Researcher: The target is an Enterococcus peptidase: MKQLFLSASFVDAKKQFTEYIKTVSQEKTVTFIPAASLVEEVTFYVDDALALFKELGFVIDILDLTVAAPEEIATTLQKNNFIYISGGNTFYLLDILKKSGAFALILQHIADGKIYVGESAGSVIAAESIDYIAEMDDKSKAPIASSYPGLNLVPFAIVPHYQAEYFAESAETILHKYQADYALIPLKNEQVMIVDGAHTEIR

The starting design is a 72-residue minibinder: SDEERREKAEEIFDRLKEKYKEEDEDYDDEYEEIDDDEFREYFIKMLRKLHPSFQLLRFFRYLLKKFREEKR

Here is the predicted structure of the unmutated complex.
């Protein structure tokens, strides 16, 4: 049964995450995947996410999908109860997930009951398709493709950073342009989408 | 650390300023009308609030426009 915690800004959802981890009653171990951030020059949000996991008492295994061998990926995902995927460029993230072999393994582990925690790109990637996020993310950070299938964990598509400074115009453009093609869910920086099987809740 | 973040943010500001100067015909009109040190501190402050998926030059232009509007 899938359990997802989908945020726009993970540290702005600290209160919700603190309460969430009490609810799921799992050992605090996380595979921390910063792959989406590796093509961005400013990655303070990754350091902040890491600090939050440390503050909450997690044992953290940082997994670099650009260099990890398939055996390392499989072993790390197997031993940890949580999977976190950072923000950054969603198109680069998709490309690295496929090239590394982590895409299929992450789906398998979520199906096996591991908890998925997404931030920004990590929440967007849960959709059936991520093409809509080109209004926020630079497509040129990955090879050009005819389609951009996501993890397909949810039937909706997160529009992160809703009404946030800088992002407000691009978020409205996405909503206007893609509302007929996607089940768009706008998500403010302080909000989260919690998925527990078929149940969904915005907090 | 805060010092490491500030040093990185200043390096990024300097690079983006040069890229803006090279790529944008409006540099002489828009940038030279403002206080460089004030805008630098504003940029660094806003960069620290950073959310994922920034296109840095686009962010720089957005902040410059907003900074100029607030000073009018």
């Amino acid at each position: 049964m899938k359990q997802l915690f989908l945020s726009a800004s993970f540290v702005d959802a600290k209160k919700q995450f603190t309460e969430y981890i009490k609810t799921v009653s799992q050992e605090k171990t996380v595979t921390f995947i910063p792959a989406a951030s590796l093509v961005e020059e400013v990655t303070f949000y990754v350091d902040d996410a890491l600090a939050l996991f440390k503050e909450l008492g997690f044992v953290i295994d940082i997994l670099d999908l650009t260099v990890a061998a398939p055996e390392e990926i499989a072993t790390t995902l197997q031993k940890n109860n949580f999977i976190y995927i950072s923000g950054g460029n969603t198109f680069y993230l998709l490309d690295i997930l496929k090239k590394s072999g982590a895409f299929a393994l992450i789906l398998q582990h979520i199906a096996d009951g591991k908890i998925y925690v997404g931030e920004s790109a990590g929440s967007v990637i849960a959709a059936e398709s991520i093409d809509y996020i080109a209004e926020m993310d630079d497509k040129s950070k990955a090879p050009i493709a005819s389609s951009y299938p996501g993890l397909n964990l949810v039937p909706f598509a997160i529009v992160p950073h809703y009404q946030a400074e800088y992002f407000a115009e691009s978020a409205e453009t996405i909503l206007h342009k893609y509302q007929a093609d996607y089940a768009l869910i706008p998500l403010k920086n302080e909000q989260v989408m919690i998925v527990d099987g078929a149940h969904t809740e915005i907090r | 650390s805060d010092e490491e973040r500030r040093e990185k943010a200043e390096e990024i500001f300097d690079r983006l300023k040069e890229k803006y100067k090279e790529e944008d015909e409006d540099y002489d009109d828009e940038y030279e009308e403002i206080d460089d040190d004030e805008f630098r501190e504003y940029f660094i402050k806003m960069l620290r609030k950073l959310h994922p998926s920034f296109q840095l030059l686009r962010f720089f232009r957005y902040l410059l426009k907003k900074f100029r509007e607030e000073k009018r």

Where do they meet?

Modeller: All structures here are computed, and every statement about binding rests on a predicted interface, not a measurement. The binder's loop around residues 51 to 55 sits near target Gly88 and His161. On one side, binder helix 1 meets target Glu41, Phe44 and Asp48. On the other, helix 4 lies against target Glu165 and Tyr166.

Researcher: The first trial is L47F+S53D+R58Q. Binder Leu47 touches target Val42, Ser53 hydrogen-bonds to target Glu40, Gly88 and Asp137, and Arg58 meets target Tyr166. What happens?

Modeller: Predicted binding is greatly reduced, and the binder cannot be placed reliably. Aspartate may be repelled by its acidic neighbours, though none of the mutations is isolated.

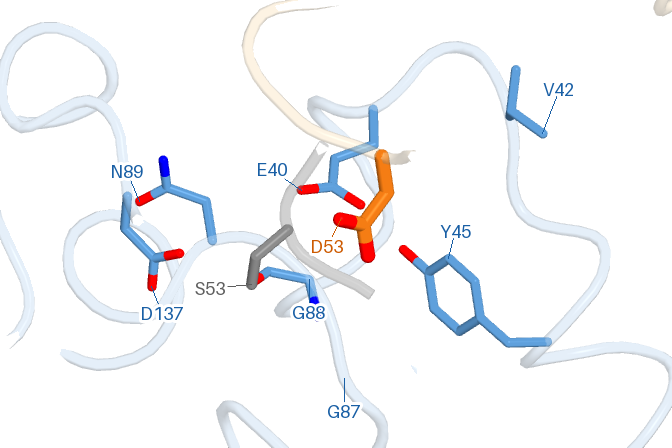
S53D overlaid on the earlier pose near target Glu40, Gly88 and Asp137, with the old side chain gray, the new orange and target residues blue. Dashes in these pictures mark polar contacts in a single prediction; the description keeps to bonds found in a majority of the models.

Researcher: And P52M? The loop proline rests against target Tyr45, Gly87 and Ser120.

Modeller: It is predicted to be helpful, and this becomes the parent sequence, the base for further mutations. Met52 reaches target Met136 and Phe167, perhaps because a long, flexible side chain suits that nonpolar surface. Binder Leu50 takes over Phe54's contacts with the target's Tyr166 and Phe167 side of the site.

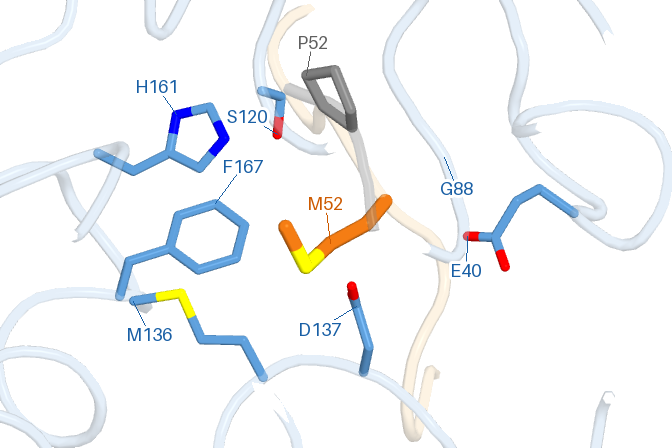
P52M with target Met136, His161 and Phe167.

Researcher: What about H51S+S53H+L56Y+Y62R? On the target, His51 contacts Ser9, Tyr45 and His161; Ser53, residues 40 to 42; Leu56, Glu41; and Tyr62, Glu165 and Tyr166.

Modeller: The set is predicted to be very damaging, leaving no dependable arrangement. Disturbing the loop and helix 4 together may remove too much support.

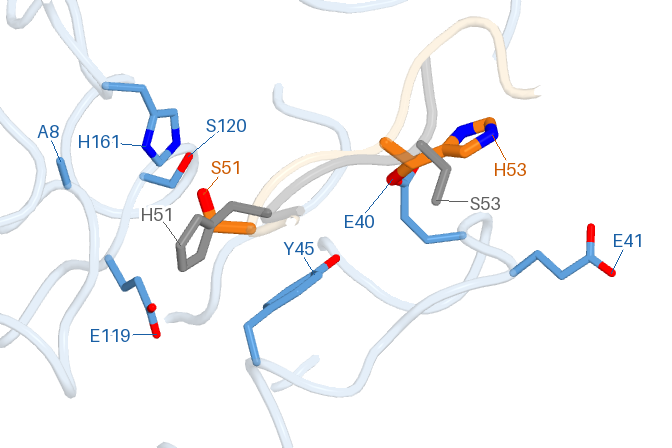
H51S+S53H with target Glu40, Tyr45 and His161.

Researcher: Take K8L alone. Binder Lys8 lies against target Glu41 and Phe44.

Modeller: Predicted binding is sharply reduced, and placement becomes uncertain. This parent sequence may depend on a positive charge near target Glu41.

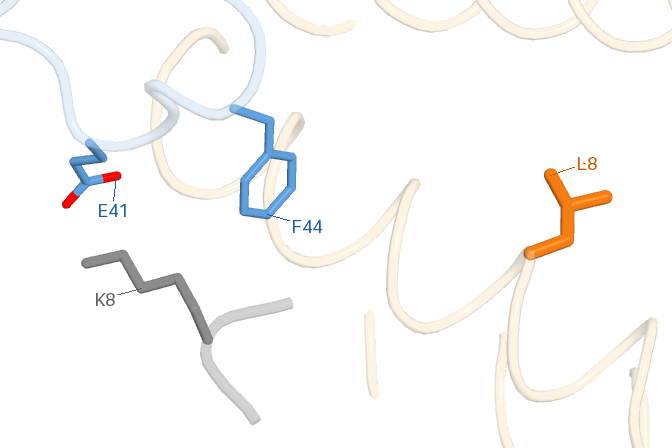
K8L overlaid on the earlier pose beside target Glu41 and Phe44.

Researcher: How about F54V+Q55N+F59Y+Y62F? All four binder residues meet target Tyr166, Gln55 only faintly. Phe54 also touches target residues 136 to 138, and Tyr62 target Glu165.

Modeller: Together they are predicted to be advantageous, and all enter the parent sequence. Val54 nestles against target Tyr166 and Phe167, Asn55's backbone hydrogen-bonds to Tyr166, and the rings at 59 and 62 keep their partners. The smaller valine may seat the loop better, but the credit belongs to the group.

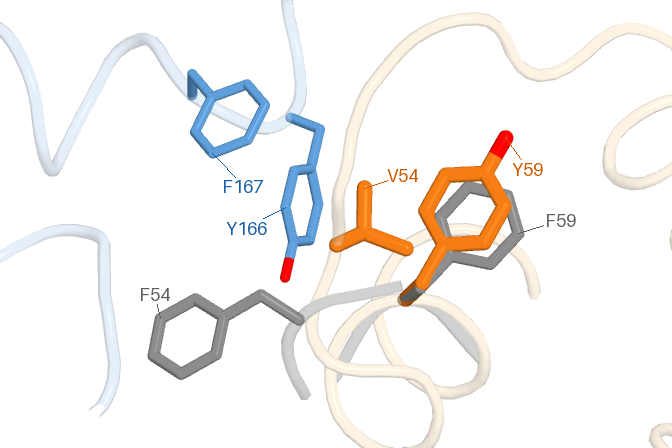
F54V+F59Y by target Tyr166 and Phe167, with the old binder overlaid on the new pose.

Researcher: Consider K8L+M52Q+Y59F+K66Q. Binder Lys8 contacts target Glu41 and Phe44, and Met52 target His161, Ala164 and Phe167. Tyr59 meets target Tyr166, while Lys66 forms a salt bridge with target Glu165.

Modeller: This is predicted to be harmful. The binder sits differently: Leu8 moves to target Tyr166, Phe59 to target Val42 and Phe44, and Gln66 has no lasting partner. Gln52 hydrogen-bonds to target Glu119, which apparently does not compensate for the rearrangement.

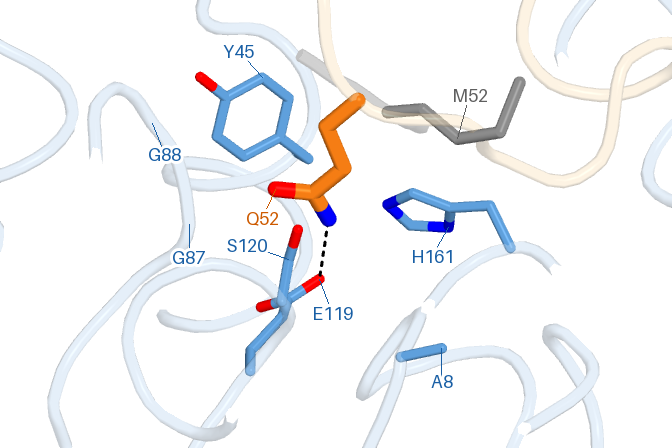
M52Q with target Tyr45, Glu119, Ser120 and His161.

Researcher: And D26E+R58S+K66Q? Binder Asp26 has no regular target partner, Arg58 touches target Tyr166, and Lys66 pairs with target Glu165.

Modeller: Predicted binding is essentially unchanged, so the parent sequence stays. Ser58 hydrogen-bonds to Tyr166 and Gln66 to Glu165, plausibly offsetting the lost salt bridge.

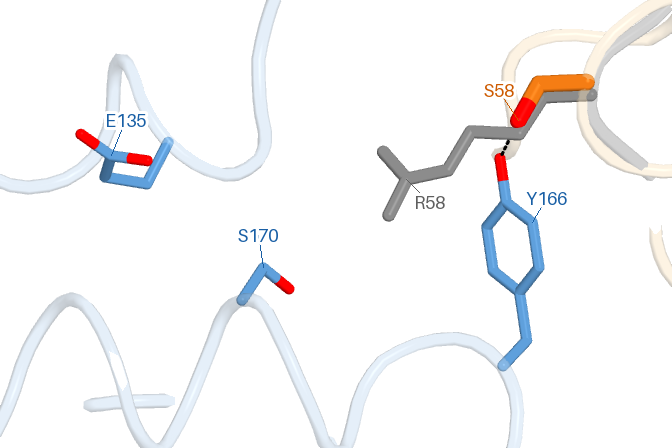
R58S with target Glu135, Tyr166 and Ser170.

Researcher: What of K8L+I12L+R58S? Binder Lys8 touches target Phe44 and hydrogen-bonds to Glu41's backbone, Ile12 grazes target Glu41 and Val42, and Arg58 meets target Tyr166.

Modeller: Predicted binding is improved, and all three are carried forward. Leu8 lies against Phe44, while Leu12 and Ser58 keep their predecessors' partners. Leucine suits an aromatic face, yet K8L alone is strongly unfavorable in the earlier parent sequence. Its effect seems to depend on the surrounding mutations, in a way the contacts do not explain.

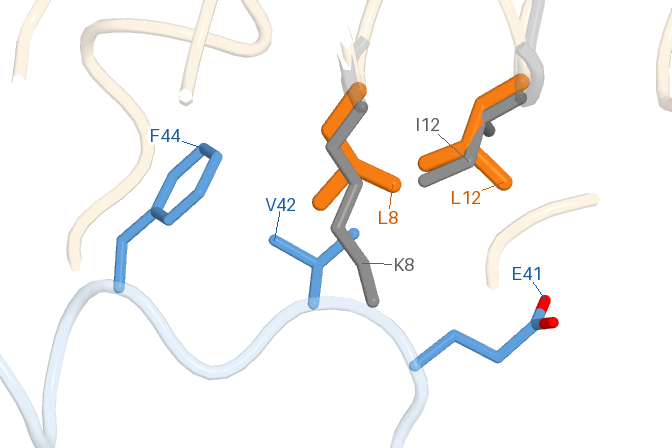
K8L+I12L with target Glu41, Val42 and Phe44.

Researcher: How does R5M+R15K+N55D fare? Binder Arg5 touches target Phe44 and forms a salt bridge with target Asp48, Arg15 forms one with target Glu41, and Asn55 now only brushes target Tyr166.

Modeller: It is predicted to be very harmful. Met5 retains Phe44 and Asp55 still brushes Tyr166, but Lys15 hardly reaches Glu41. Both salt bridges disappear, probably costly against so acidic a surface.

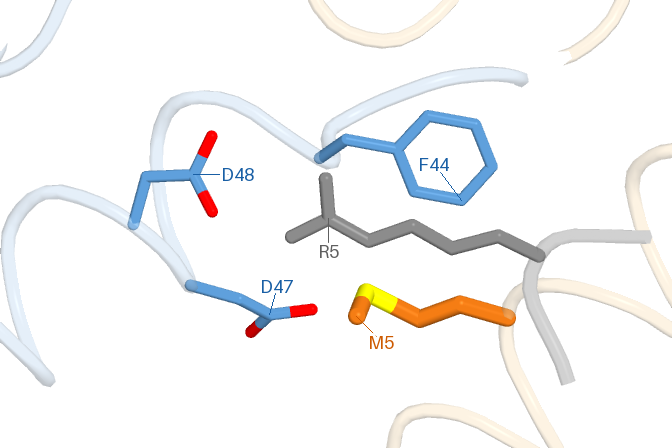
R5M with target Phe44, Asp47 and Asp48.

Researcher: Then M52F+F62Y+K66E? Binder Met52 meets target His161, Ala164 and Phe167, Phe62 covers target Glu165 and Tyr166, and Lys66 pairs with Glu165.

Modeller: Predicted binding is much reduced. Phe52 loses Ala164, Tyr62 keeps both partners, and Glu66 disengages. Reversing the charge beside Glu165 is a likely cause, though a rigid ring at 52 could contribute.

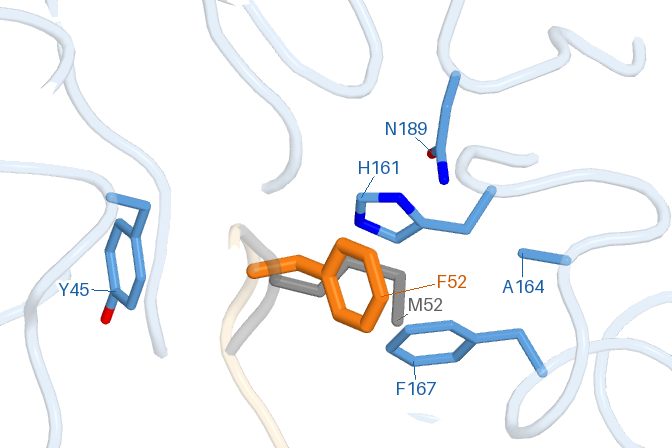
M52F with target His161, Ala164 and Phe167.

Researcher: What follows from L8F+Y20F+F62Y+L63V? Binder Leu8 touches target Phe44, and Phe62 target Glu165 and Tyr166. Binder Tyr20 and Leu63 make no persistent target contact.

Modeller: The combination is predicted to be damaging. Phe8 adds target Glu41 and Val42, but binder Lys66 fits less closely against Glu165. Mutations away from the interface might alter how the helices sit together, although the cause is unclear.

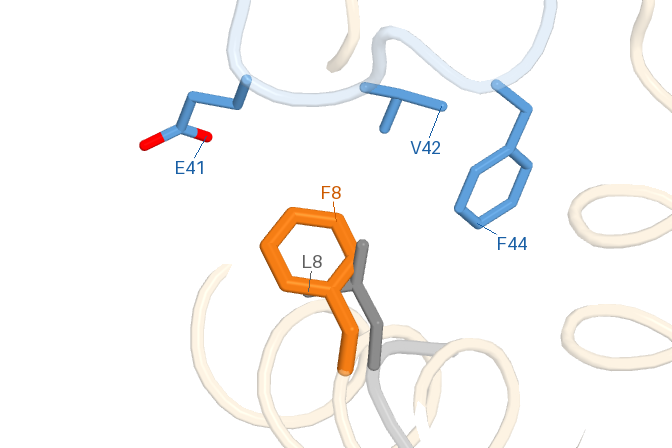
L8F with target Glu41, Val42 and Phe44.

Researcher: And Y59L by itself? Binder Tyr59 leans on target Tyr166.

Modeller: That is predicted to be harmful. Leucine still reaches Tyr166, which suggests that a broad aromatic ring matches this tyrosine better than a branched aliphatic group does.

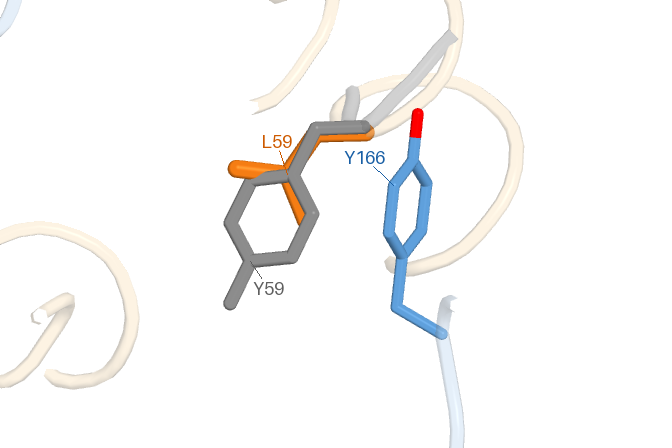
Y59L beside target Tyr166.

Researcher: What about L50V+V54L+F62M? Binder Leu50 skims target Phe44, Val54 meets target Tyr166 and Phe167, and Phe62 target Glu165 and Tyr166.

Modeller: Predicted binding is greatly reduced. All three keep their partners, and binder His51 gains a hydrogen bond to target Asp48, so contacts offer no explanation. Shape may matter here beyond simply being nonpolar.

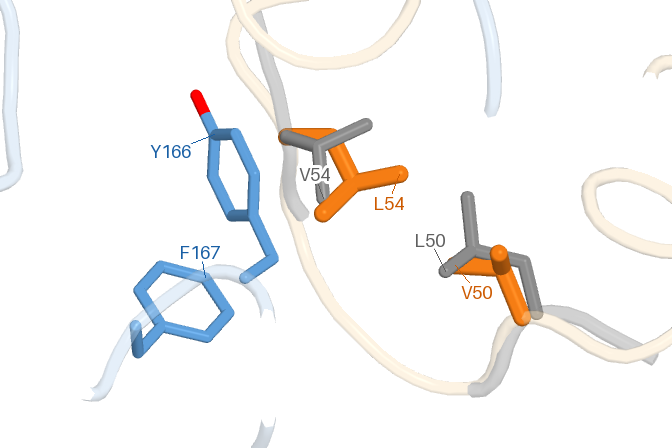
V54L+L50V with target Tyr166 and Phe167.

Researcher: Take S53E. Binder Ser53 hydrogen-bonds to target Glu40 and sits against target Tyr45 and Gly88.

Modeller: The mutation is predicted to be damaging. Glu53 gains hydrogen bonds to target Ser120 and His161 but loses the one to Glu40. Fitting a larger, charged group near acidic residues may cost more than the new bonds return.

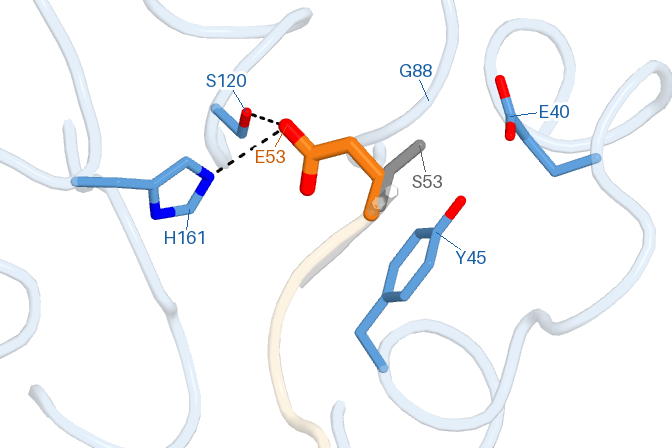
S53E with target Glu40, Ser120 and His161.

Researcher: And H51Y+Y59R+F62P+K66Y? Binder His51 touches target Val11, while Tyr59, Phe62 and Lys66 line target Glu165 and Tyr166.

Modeller: They are predicted to be severely harmful, with no trustworthy placement. Proline may distort helix 4, and the set also removes two existing rings and the salt-bridging lysine.

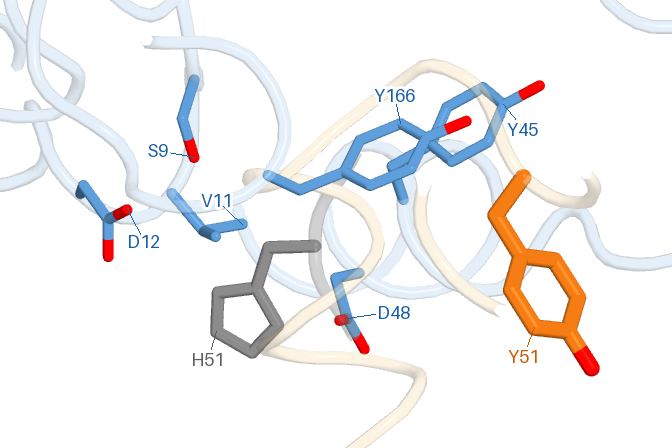
H51Y overlaid on the earlier pose near target Ser9, Val11 and Asp12.

Researcher: Consider R5V+L8F+L47M+M52R. Binder Arg5 pairs with target Asp48 and, like Leu8, touches target Phe44. Binder Leu47 grazes target Val42 and Phe44, and Met52 meets target His161, Ala164 and Phe167.

Modeller: Predicted binding is heavily reduced. Phe8 and Met47 both contact Val42 and Phe44, and Arg52 bonds to target Ser120 and Asp137, but Val5 cannot pair with Asp48. That loss, or the cost of burying arginine, may outweigh the gains.

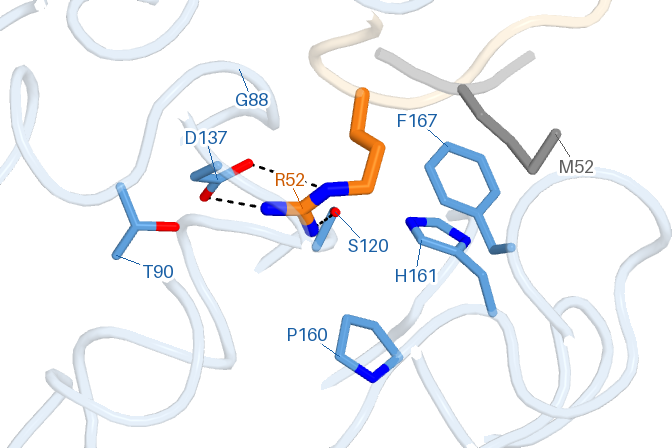
M52R with target Ser120, Asp137, His161 and Phe167.

Researcher: How about R5Y+R48K+V54D+L56R? Binder Arg5 contacts target Phe44 and Asp48, and binder Arg48 skims Phe44. Val54 meets target Tyr166 and Phe167, and Leu56 target Glu41 and Val42.

Modeller: This trial is predicted to be highly damaging, and no clear binding arrangement emerges. Plausibly, charges are poor substitutes for two nonpolar contact residues, especially with Arg5's salt bridge gone.

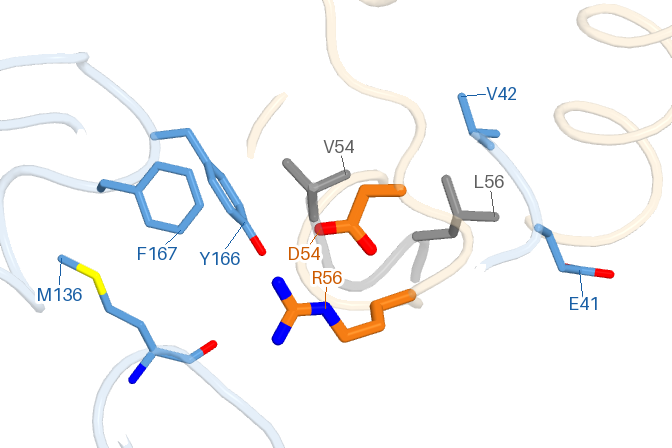
L56R+V54D overlaid on the earlier pose near target Glu41, Val42, Tyr166 and Phe167.

Researcher: And E33G+L50T+M52Q? Binder Glu33 has no stable target partner, Leu50 brushes target Phe44, and Met52 touches target His161, Ala164 and Phe167.

Modeller: Predicted binding is reduced. Thr50 remains peripheral, and Gln52 loses Ala164. An amide may suit this patch less than methionine does, and glycine could loosen binder helix 2.

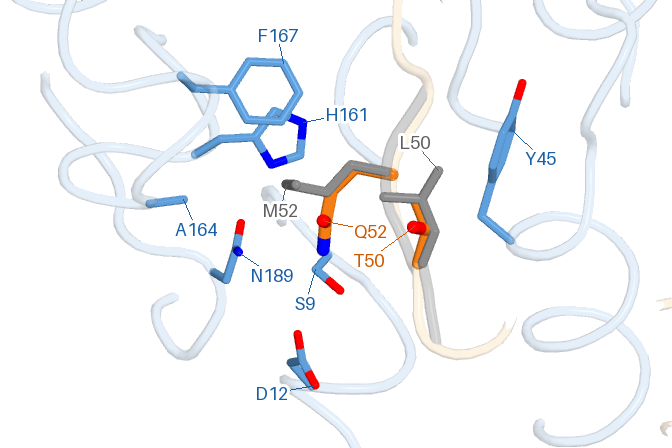
M52Q+L50T with target His161, Ala164 and Phe167.

Researcher: Which design is best overall?

Modeller: The one carrying K8L+I12L+P52M+F54V+Q55N+R58S+F59Y+Y62F. Its predicted binding is greatly improved over the start, and its interface is modelled with confidence: SDEERRELAEELFDRLKEKYKEEDEDYDDEYEEIDDDEFREYFIKMLRKLHMSVNLLSYFRFLLKKFREEKR

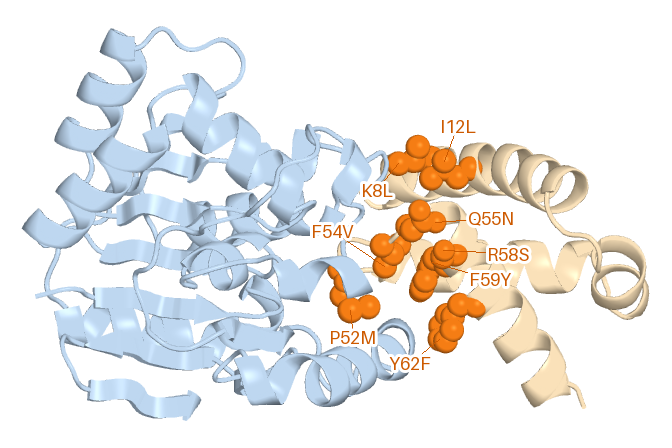
The final complex, with the target pale blue, the binder pale orange and side chains that differ from the start as orange spheres.

Researcher: So what does this target want from a binder?

Modeller: The predictions favor nonpolar contact with its aromatic residues, flanked by positive charges facing its acids. In the binder's loop, that means flexible Met52 against target His161, Ala164 and Phe167, small neutral Ser53 by target Glu40, and compact Val54 against target Tyr166 and Phe167. On helix 4, they favor Leu56 by target Val42 and rings at 59 and 62 around Tyr166, with serine sufficient at 58. Binder Leu8 suits target Phe44, though only in some sequence contexts. Binder Arg5, Arg15 and Lys66 pair with target Asp48, Glu41 and Glu165 respectively, and glutamine at 66 is tolerated in one combination.

The predictions disfavor acids at binder positions 53 and 66, charges at 54 and 56, proline in helix 4, and loss of the helix 1 salt bridges. The preferences at 52, 53 and 59 have support from single mutations, while most others are inferred from groups. Extra hydrogen bonds alone do not ensure better predicted binding.